The binder, an antibody Fv, covers two helical stretches of a DUF4258 domain-containing protein, the short Gly-Val-Gly loop between them, and a little of the neighbouring strands.

Target: MELLLSKHALEQARERGVGINEIKETVQKGAKNLQSKEEGKIVSLYRHIKVIFKKLKNKYFVISVMIRREQNGK

Starting design: VH: EVQLQQSGAELVKPGSSVKISCKTSGDTFTEYHINWVKQSHGKSLEWIGNIYPKSGYTRYNQKFKGKATLTVDKSSSTAYIQLNSLTSEDSAVYYCARMSVAGALVEVYYFDYWGQGTTLTVSS VL: DIVMTQSPASLSASVGDTVTITCRASEFISNPLTWYQQKQGGSPQLLVYAASNLGDAVPSRFSGSGSGTQFSLKINRLQPEDFGTYYCQHTFSPPYAFGGGTKLEIK

Modelled complex:
């Protein structure tokens, strides 16, 4: 799997202590929803990590990396 | 030179709480995660969690959720670990460590500077 | 969770010897593997990160190798200051587990 990170996604990952392997795992294994059909944005959720990405020809372009909040479910 | 200076040894009773400090100098405190590590009997090392001082974001080893709370005070460049409901199993040396990253895609995290350790003894 | 298994647990050697310490991951982790040295009475200190990169001011007689699940730390021409305990750690994904340690003692 080849990943590209936007500058924004890279900064988010560094600030949250999220490594490339967690991002890869989230893209591969996460529960997926299409955020924007026209833009091709996919949201993937795995454990405590949320990733927004686009699927390119032979790569995945990661737009955003976040840690999921627990609070809504307590 | 980067230095992490921890607070002194603690002798406490079961059921109490303790707060250990880790003051950094020689770098930009807000730019590096501070990790906490427990060493039992001078051998086993266990990762407790980390905190990013700029934002206060924390990550915890599931084993230590509810036991440990990580905080920072940016104005004093100090990170803290609070340990609650202490038992004899919490007796250990606790380290803080600064986390650096290698690789353009956040590929390798590693702990480049460590505090001197704080010995916690929990006894009745 | 990924478990790191270090061997040997202890090792006796003489000044001038070459020794190798190994660390095995329970899952493939590629190269986010770090080695630390802890001298008697001290804290862990960085030796090698990313499997093979020496930390600052670390003598070149230390070398790290391996990838995936099998990793080694080699120490050439042991010096008196090299005796202590060595730990590996992975940072592939949390929790960032350490190996059980290898105590290197003077013979």
């Amino acid at each position: 799997m080849e990943l590209l990170l936007s500058k924004h996604a890279l900064e988010q990952a560094r600030e949250r202590g999220v490594g490339i392997n967690e991002i890869k795992e989230t893209v591969q294994k996460g529960a997926k929803n299409l955020q924007s059909k026209e833009e091709g944005k996919i949201v993937s959720l795995y454990r405590h990590i949320k990733v927004i990405f686009k699927k390119l020809k032979n790569k995945y372009f990661v737009i955003s990396v976040m840690i999921r909040r627990e609070q809504n479910g307590k | 030179e980067v230095q992490l200076q921890q607070s002194g040894a603690e002798l406490v009773k079961p059921g109490s709480s303790v707060k250990i400090s880790c003051k950094t100098s020689g770098d930009t405190f807000t730019e590096y995660h501070i990790n906490w590590v427990k060493q039992s009997h001078g051998k086993s090392l266990e990762w407790i969690g980390n905190i990013y001082p700029k934002s206060g974001y924390t990550r915890y080893n599931q084993k230590f959720k509810g036991k440990a709370t990580l905080t920072v005070d940016k104005s004093s460049s100090t990170a803290y670990i609070q340990l609650n409901s202490l038992t004899s199993e919490d007796s250990a040396v606790y380290y803080c460590a600064r986390m650096s990253v290698a690789g353009a895609l956040v590929e390798v995290y590693y702990f480049d500077y460590w505090g001197q350790g704080t010995t916690l003894t929990v006894s009745s | 969770d990924i478990v790191m298994t270090q061997s040997p647990a202890s090792l006796s050697a003489s000044v001038g010897d070459t020794v190798t310490i190994t660390c095995r991951a329970s899952e493939f982790i590629s190269n986010p593997l770090t080695w630390y040295q802890q001298k008697q009475g001290g804290s862990p200190q960085l030796l090698v990160y990313a499997a093979s990169n020496l930390g600052d001011a670390v003598p070149s007689r230390f070398s790290g190798s391996g990838s995936g699940t099998q990793f080694s730390l080699k120490i050439n021409r042991l010096q008196p200051e090299d005796f202590g305990t060595y730990y590996c750690q992975h940072t592939f994904s949390p929790p960032y587990a350490f190996g059980g340690g290898t105590k290197l003692e003077i013979k």

H: and L: mark the binder's heavy and light chains, and unprefixed residues belong to the target. Numbering runs sequentially along each chain. All structures and effects here are computed predictions, with no experimental test behind them.

## Variant 1: H:R59H

Against the starting sequence, H:R59H is predicted to leave a far poorer binder. In CDR-H2, H:Arg59 forms a salt bridge with Glu22, hydrogen-bonds to the Gly17 backbone and rests against Ile67. The variant cannot be placed reliably, probably because the shorter, mostly neutral histidine cannot span these partners.

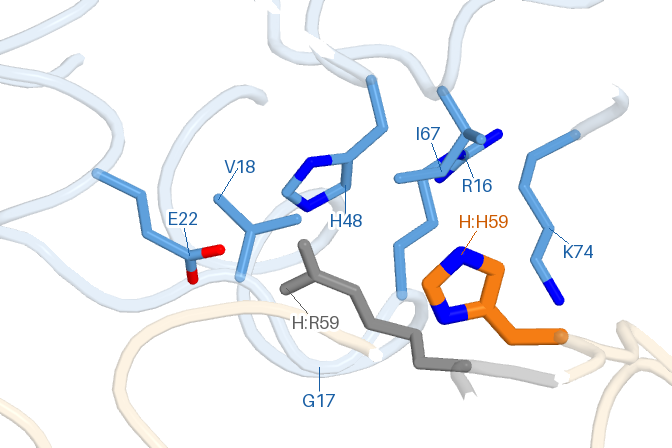
H:R59H near Gly17, Glu22 and Ile67, with the old side chain gray, the new one orange and target residues blue. Here and below, any dashes link polar atoms that lie close in one sampled model; a bond that most other predictions lack is treated as absent in the text.

## Variant 2: H:Y52E

The H:Y52E variant's modelled grip is far looser than before. H:Tyr52 in CDR-H2 lies against Glu15, so a glutamate here plausibly brings two negative charges together. No dependable binding geometry emerges.

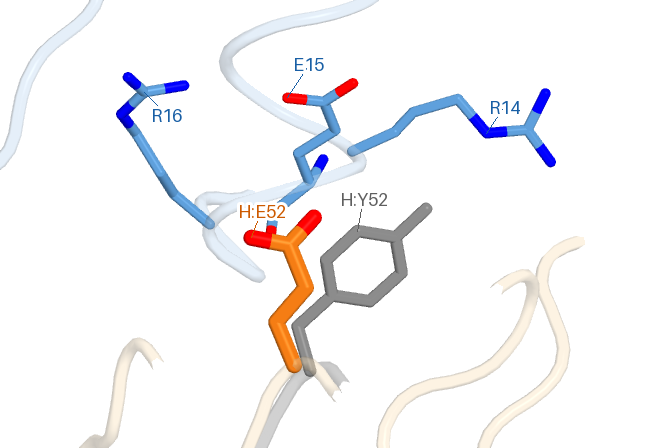
H:Y52E overlaid on the earlier pose, near Arg14, Glu15 and Arg16.

## Variant 3: H:Y57W

Introduce H:Y57W and predicted binding hardly shifts. H:Tyr57 in CDR-H2 leans on Arg16 and hydrogen-bonds to it. Tryptophan loses the bond but spreads across Arg16, Ile67 and Arg69, apparently an even trade. The parent sequence stays.

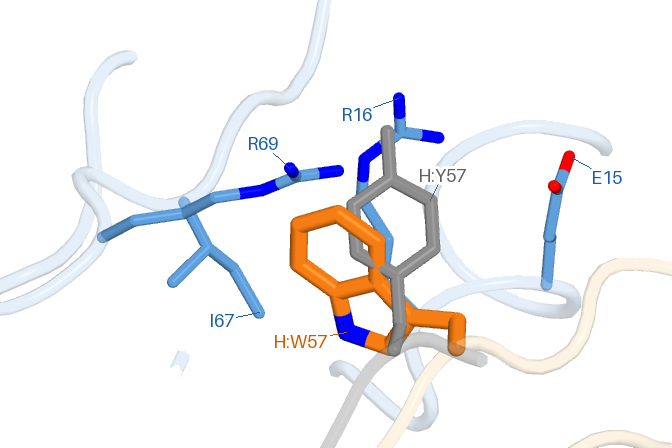
H:Y57W with Arg16, Ile67 and Arg69.

## Variant 4: L:F92Y

For L:F92Y, the computed verdict on binding is favorable. Both rings sit against Asn21 from CDR-L3, so the contacts do not explain the gain, though a hydroxyl may suit this polar surface. This variant becomes the parent sequence.

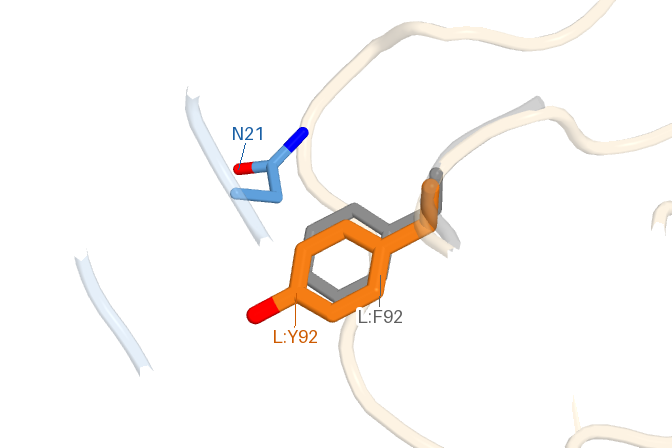
L:F92Y beside Asn21.

## Variant 5: H:Y57N

H:Y57N sharply weakens predicted binding. The parent's tyrosine covers Glu15 and Arg16 and hydrogen-bonds to the latter, while the variant's placement is uncertain. In this sequence context, the small amide may be unable to replace the ring.

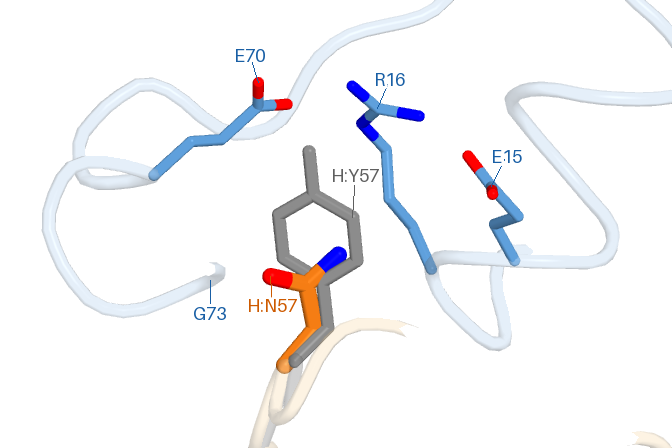
H:Y57N overlaid on the earlier pose, near Glu15 and Arg16.

## Variant 6: H:Y52K + H:G56S + H:E107L

H:Y52K + H:G56S + H:E107L against the target: essentially no predicted effect. H:Lys52 adds a salt bridge to its Glu15 contact, while H:Ser56, like the glycine, has no lasting partner. In CDR-H3, H:Glu107 meets only Ile20, whereas leucine also reaches Leu10, Ala13, Arg14 and Gly19 and makes a backbone hydrogen bond with Ile20.

The binder shifts, gaining hydrogen bonds from H:Ser55 to Glu15 and from L:Tyr92 to Glu25. It loses the H:His33 bond to Gly17 and the contacts of H:Leu105 with Leu5 and H:Val106 with Arg14. Gains and losses seem to cancel, and the set is not kept.

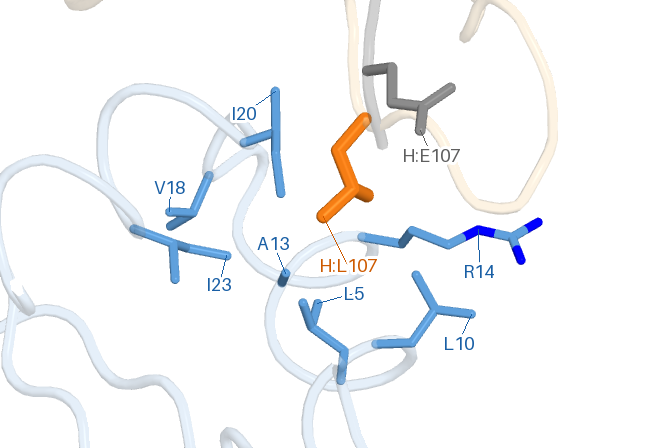
H:E107L with Leu10, Ala13, Arg14 and Ile20.

## Variant 7: H:H33Y + L:Y92F + L:S93G

Against the parent sequence, H:H33Y + L:Y92F + L:S93G is predicted to give a much poorer binder. H:His33 in CDR-H1 hydrogen-bonds to the Glu15 and Gly17 backbones, L:Tyr92 meets Asn21, and L:Ser93 meets Glu22. The variant has no trustworthy pose. Tyrosine may be too bulky for the histidine's site, but the set also undoes an earlier gain.

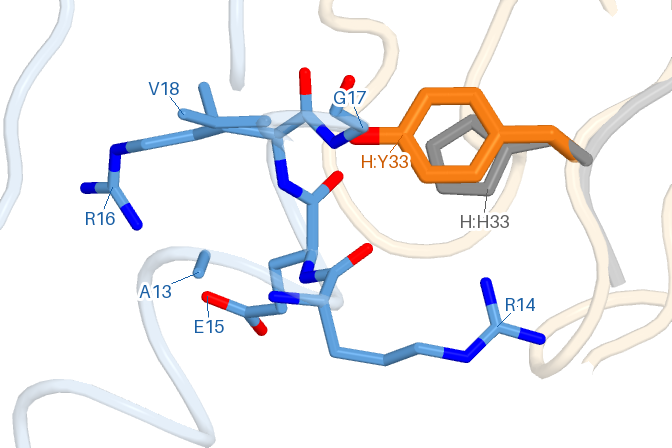
H:H33Y overlaid on the earlier pose, near Glu15 and Gly17.

## Variant 8: H:Y52S + H:L105T + L:Y92R

With H:Y52S + H:L105T + L:Y92R, the expected grip is much looser. H:Ser52 only grazes Glu15, and H:Thr105 trades leucine's packing against Leu5 and Ile20 for glancing contact with Leu10 and Ile20. L:Pro94 also leaves Glu22. L:Arg92 keeps Asn21 and gains a salt bridge with Glu25, which apparently cannot offset the lost packing.

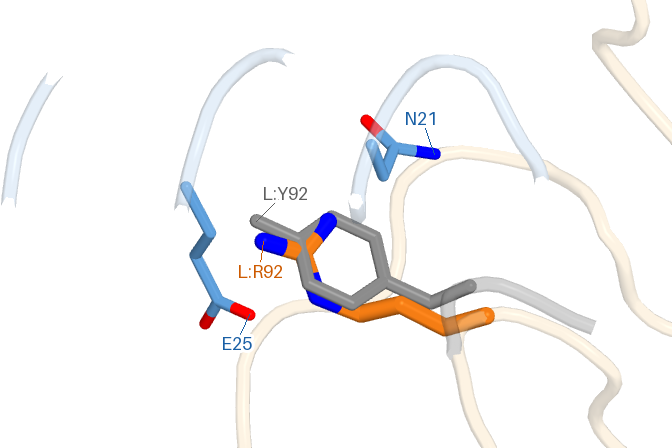
L:Y92R with Asn21 and Glu25.

## Variant 9: H:Y52H + H:Y57D + L:Y92Q

Introduce H:Y52H + H:Y57D + L:Y92Q and the result is a steep decline in predicted binding. The tyrosines covering Glu15, Arg16 and Asn21 all give way to smaller polar residues, and no clear pose remains. Lost aromatic surface is a plausible cause, with each substitution's share unknown.

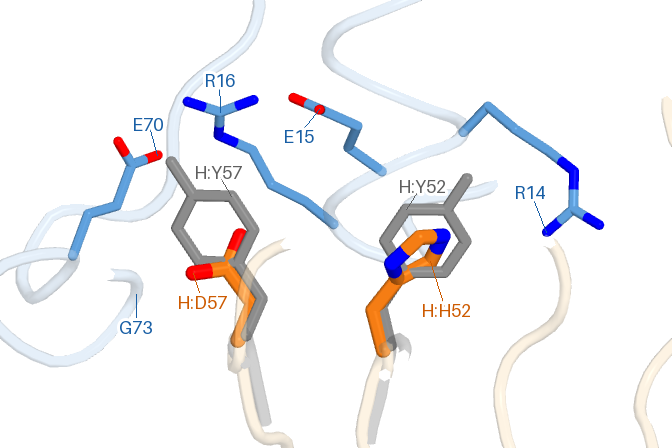
H:Y57D and H:Y52H overlaid on the earlier pose, near Glu15 and Arg16.

## Variant 10: H:E31W

The computed call on H:E31W is strongly unfavorable. H:Glu31 in CDR-H1 hydrogen-bonds to Arg14 through its own backbone. The variant docks unreliably, perhaps because the bulky indole disturbs the loop.

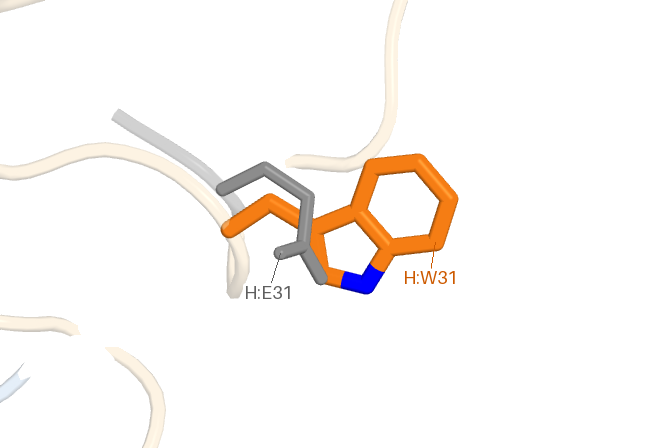
H:E31W, with no target residue close enough to draw.

## Variant 11: H:E31K

H:E31K has little effect on predicted binding and is not retained. The Arg14 bond disappears and lysine finds no stable partner, suggesting that neither this bond nor the negative charge is essential.

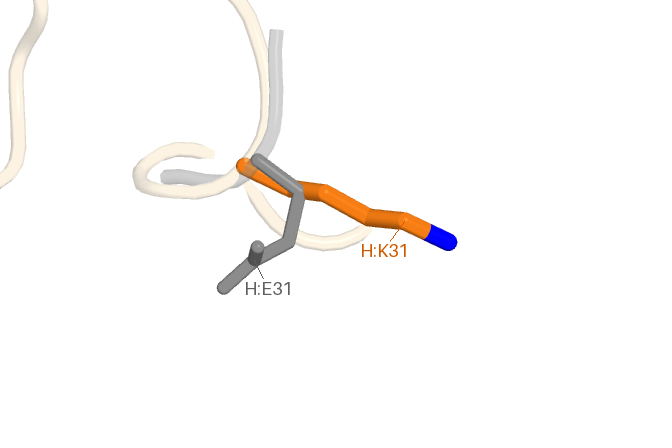
H:E31K, with no target residue within drawing range.

## Variant 12: H:Y32Q + H:M99Q + L:P32S

H:Y32Q + H:M99Q + L:P32S against the target: highly unfavorable in the model. H:Tyr32 and H:Met99 only brush Arg14, as L:Pro32 does Asn21. Such faint contacts do not explain why the pose becomes uncertain; these residues may instead support the binder's loops.

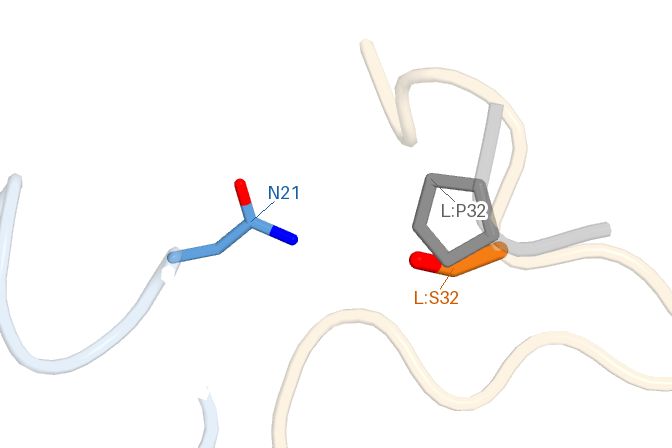
L:P32S beside Asn21.

## Variant 13: L:P32S + L:S52N + L:P94G

Relative to the parent sequence, L:P32S + L:S52N + L:P94G is predicted to leave a far poorer binder. L:Pro32 skims Asn21, L:Ser52 has no persistent contact, and L:Pro94 rests on Glu22. Removing both prolines may loosen CDR-L1 and CDR-L3, consistent with the lack of a settled pose.

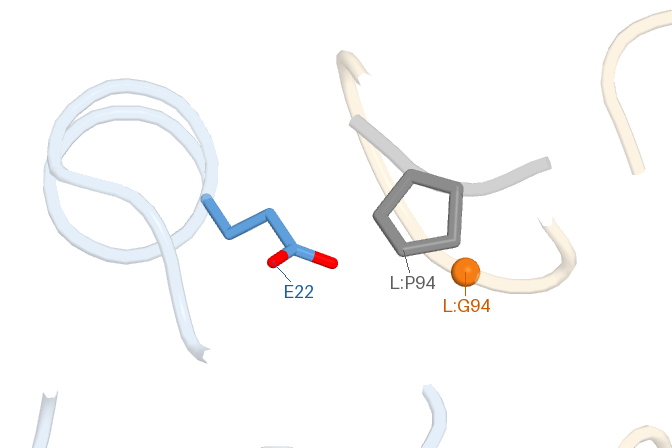
L:P94G beside Glu22.

## Variant 14: L:P32D

The L:P32D variant's computed grip is far looser. Proline's light touch on Asn21 gives way to an unresolved interface. Lost rigidity could be responsible, as could a negative charge facing the helix that carries Glu22 and Glu25.

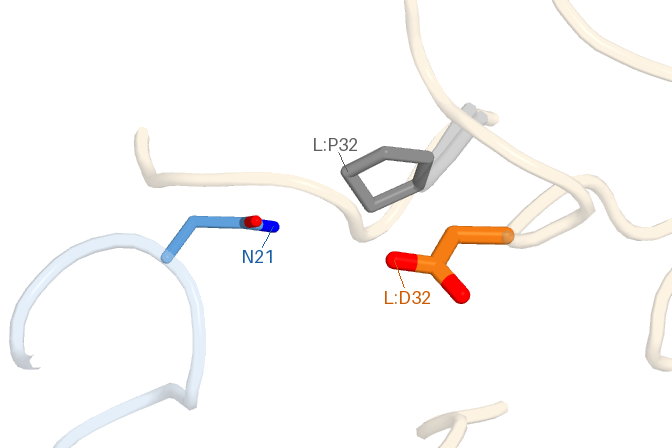
L:P32D beside Asn21.

## Variant 15: H:A104W + H:L105Y + H:E107V

Introduce H:A104W + H:L105Y + H:E107V and predicted binding falls steeply. In the parent's CDR-H3, H:Ala104 just reaches Leu10, H:Leu105 lies against Leu5 and Ile20, and H:Glu107 meets Ile20. The variant finds no convincing fit, possibly because the new aromatics crowd this hydrophobic patch.

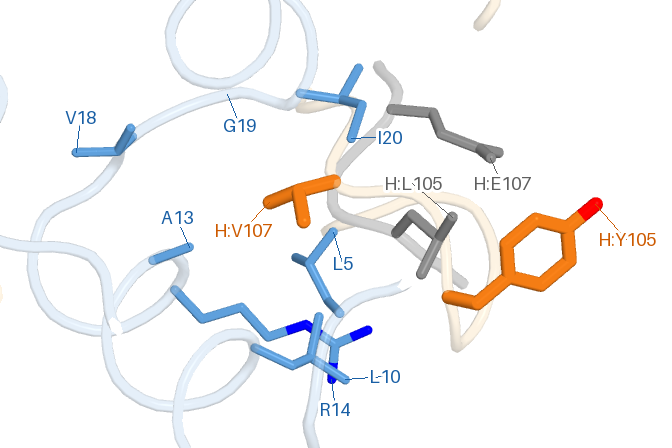
H:E107V and H:L105Y with Leu5, Leu10 and Ile20.

## Variant 16: H:Y57N + H:A104P + H:Y109F

For H:Y57N + H:A104P + H:Y109F, the predicted effect on binding is favorable. H:Asn57 only skims Glu15 and Arg16, while H:Pro104 brushes Arg14 as well as Leu10. H:Phe109 gives up tyrosine's hydrogen bond to the Val18 backbone but extends its cover from Gly17 and Val18 to Gly19. The H:His33 bond to Gly17 and the H:Leu105 contact with Leu5 are lost.

Since H:Y57N alone is strongly unfavorable, the CDR-H3 substitutions presumably compensate, perhaps through a stiffer loop or a better-seated ring, though neither is isolated. All three enter the parent sequence.

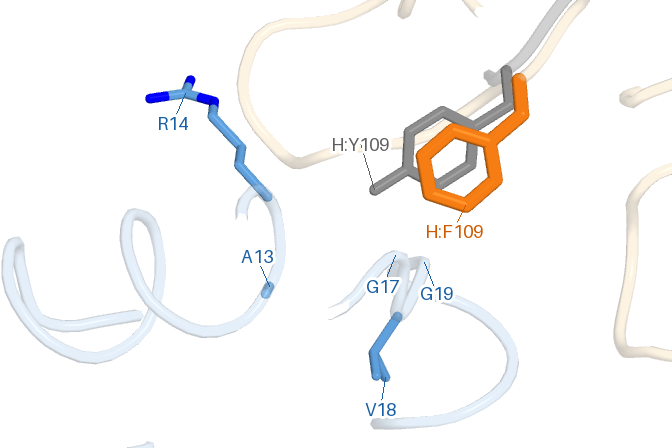
H:Y109F with Gly17, Val18 and Gly19.

## Variant 17: H:Y52T + H:S55K + H:P104L

H:Y52T + H:S55K + H:P104L greatly weakens modelled binding. The set removes the ring lying on Glu15, enlarges a serine that grazes the same residue, and replaces the proline near Leu10 and Arg14. Without a reliable pose, lost packing and added flexibility both remain possible causes.

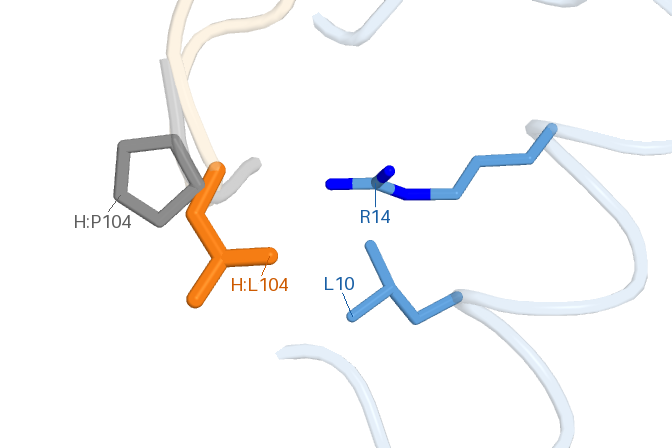
H:P104L with Leu10 and Arg14.

## Variant 18: H:V106L

H:V106L against the target: predicted favorable. Valine contacts Gly19, whereas leucine reaches Leu10, Ala13 and Arg14 and preserves the backbone-to-backbone hydrogen bond with Ile20. The longer side chain probably fills the space along the helix better, and it is kept.

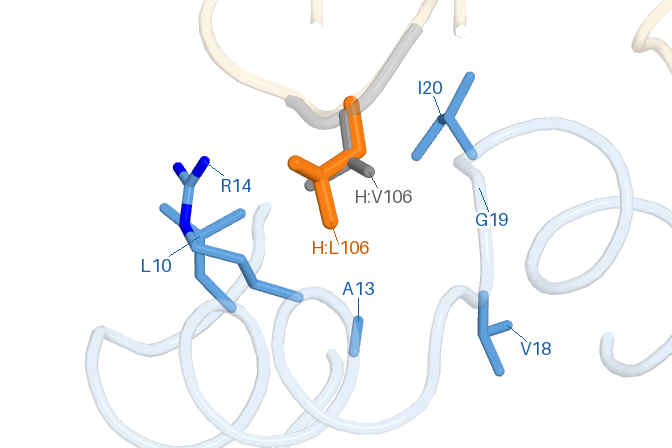
H:V106L with Leu10, Ala13, Arg14 and Ile20.

## The resulting design

The best design is H:Y57N + H:A104P + H:V106L + H:Y109F + L:F92Y, predicted to bind far better than the start and with a confidently modelled interface.

Final design: VH: EVQLQQSGAELVKPGSSVKISCKTSGDTFTEYHINWVKQSHGKSLEWIGNIYPKSGNTRYNQKFKGKATLTVDKSSSTAYIQLNSLTSEDSAVYYCARMSVAGPLLEVFYFDYWGQGTTLTVSS VL: DIVMTQSPASLSASVGDTVTITCRASEFISNPLTWYQQKQGGSPQLLVYAASNLGDAVPSRFSGSGSGTQFSLKINRLQPEDFGTYYCQHTYSPPYAFGGGTKLEIK

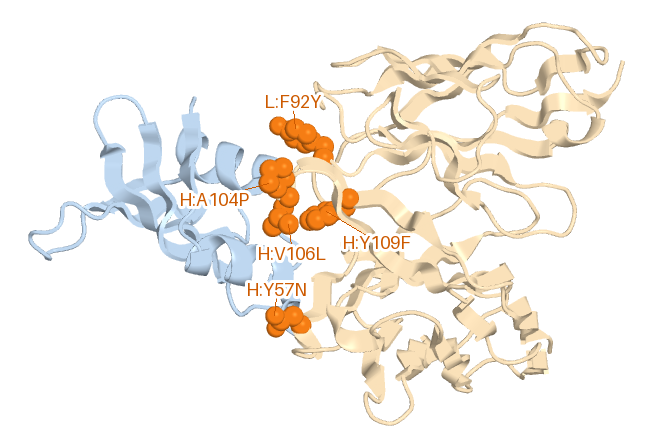
The final complex, with the target pale blue, the binder pale orange and side chains that differ from the start as orange spheres.

## What this target wants

The predictions favor a CDR-H3 with moderately sized hydrophobic side chains: H:Leu106 against Leu10, Ala13 and Arg14, H:Leu105 against Ile20, and H:Phe109 across the Gly17 to Gly19 loop. H:Phe109, H:Pro104 and H:Asn57 are supported only as a set.

On the polar surface, they favor a long cation at H:Arg59 to reach Glu22 and Gly17, a compact hydrogen-bonding ring at H:His33 for the Glu15 backbone, and aromatic H:Tyr52 against Glu15, where lysine is tolerated in one combination. The light chain does best with L:Tyr92 over Asn21 and Glu25, and L:Ser93 and L:Pro94 beside Glu22.

The predictions argue against shortening H:Arg59, placing acids at H:Tyr52 or L:Pro32, putting tryptophan at H:Glu31, and using H:Y57N alone. Combinations that strip interface tyrosines, remove loop prolines or load the CDR-H3 tip with large aromatics also fare poorly.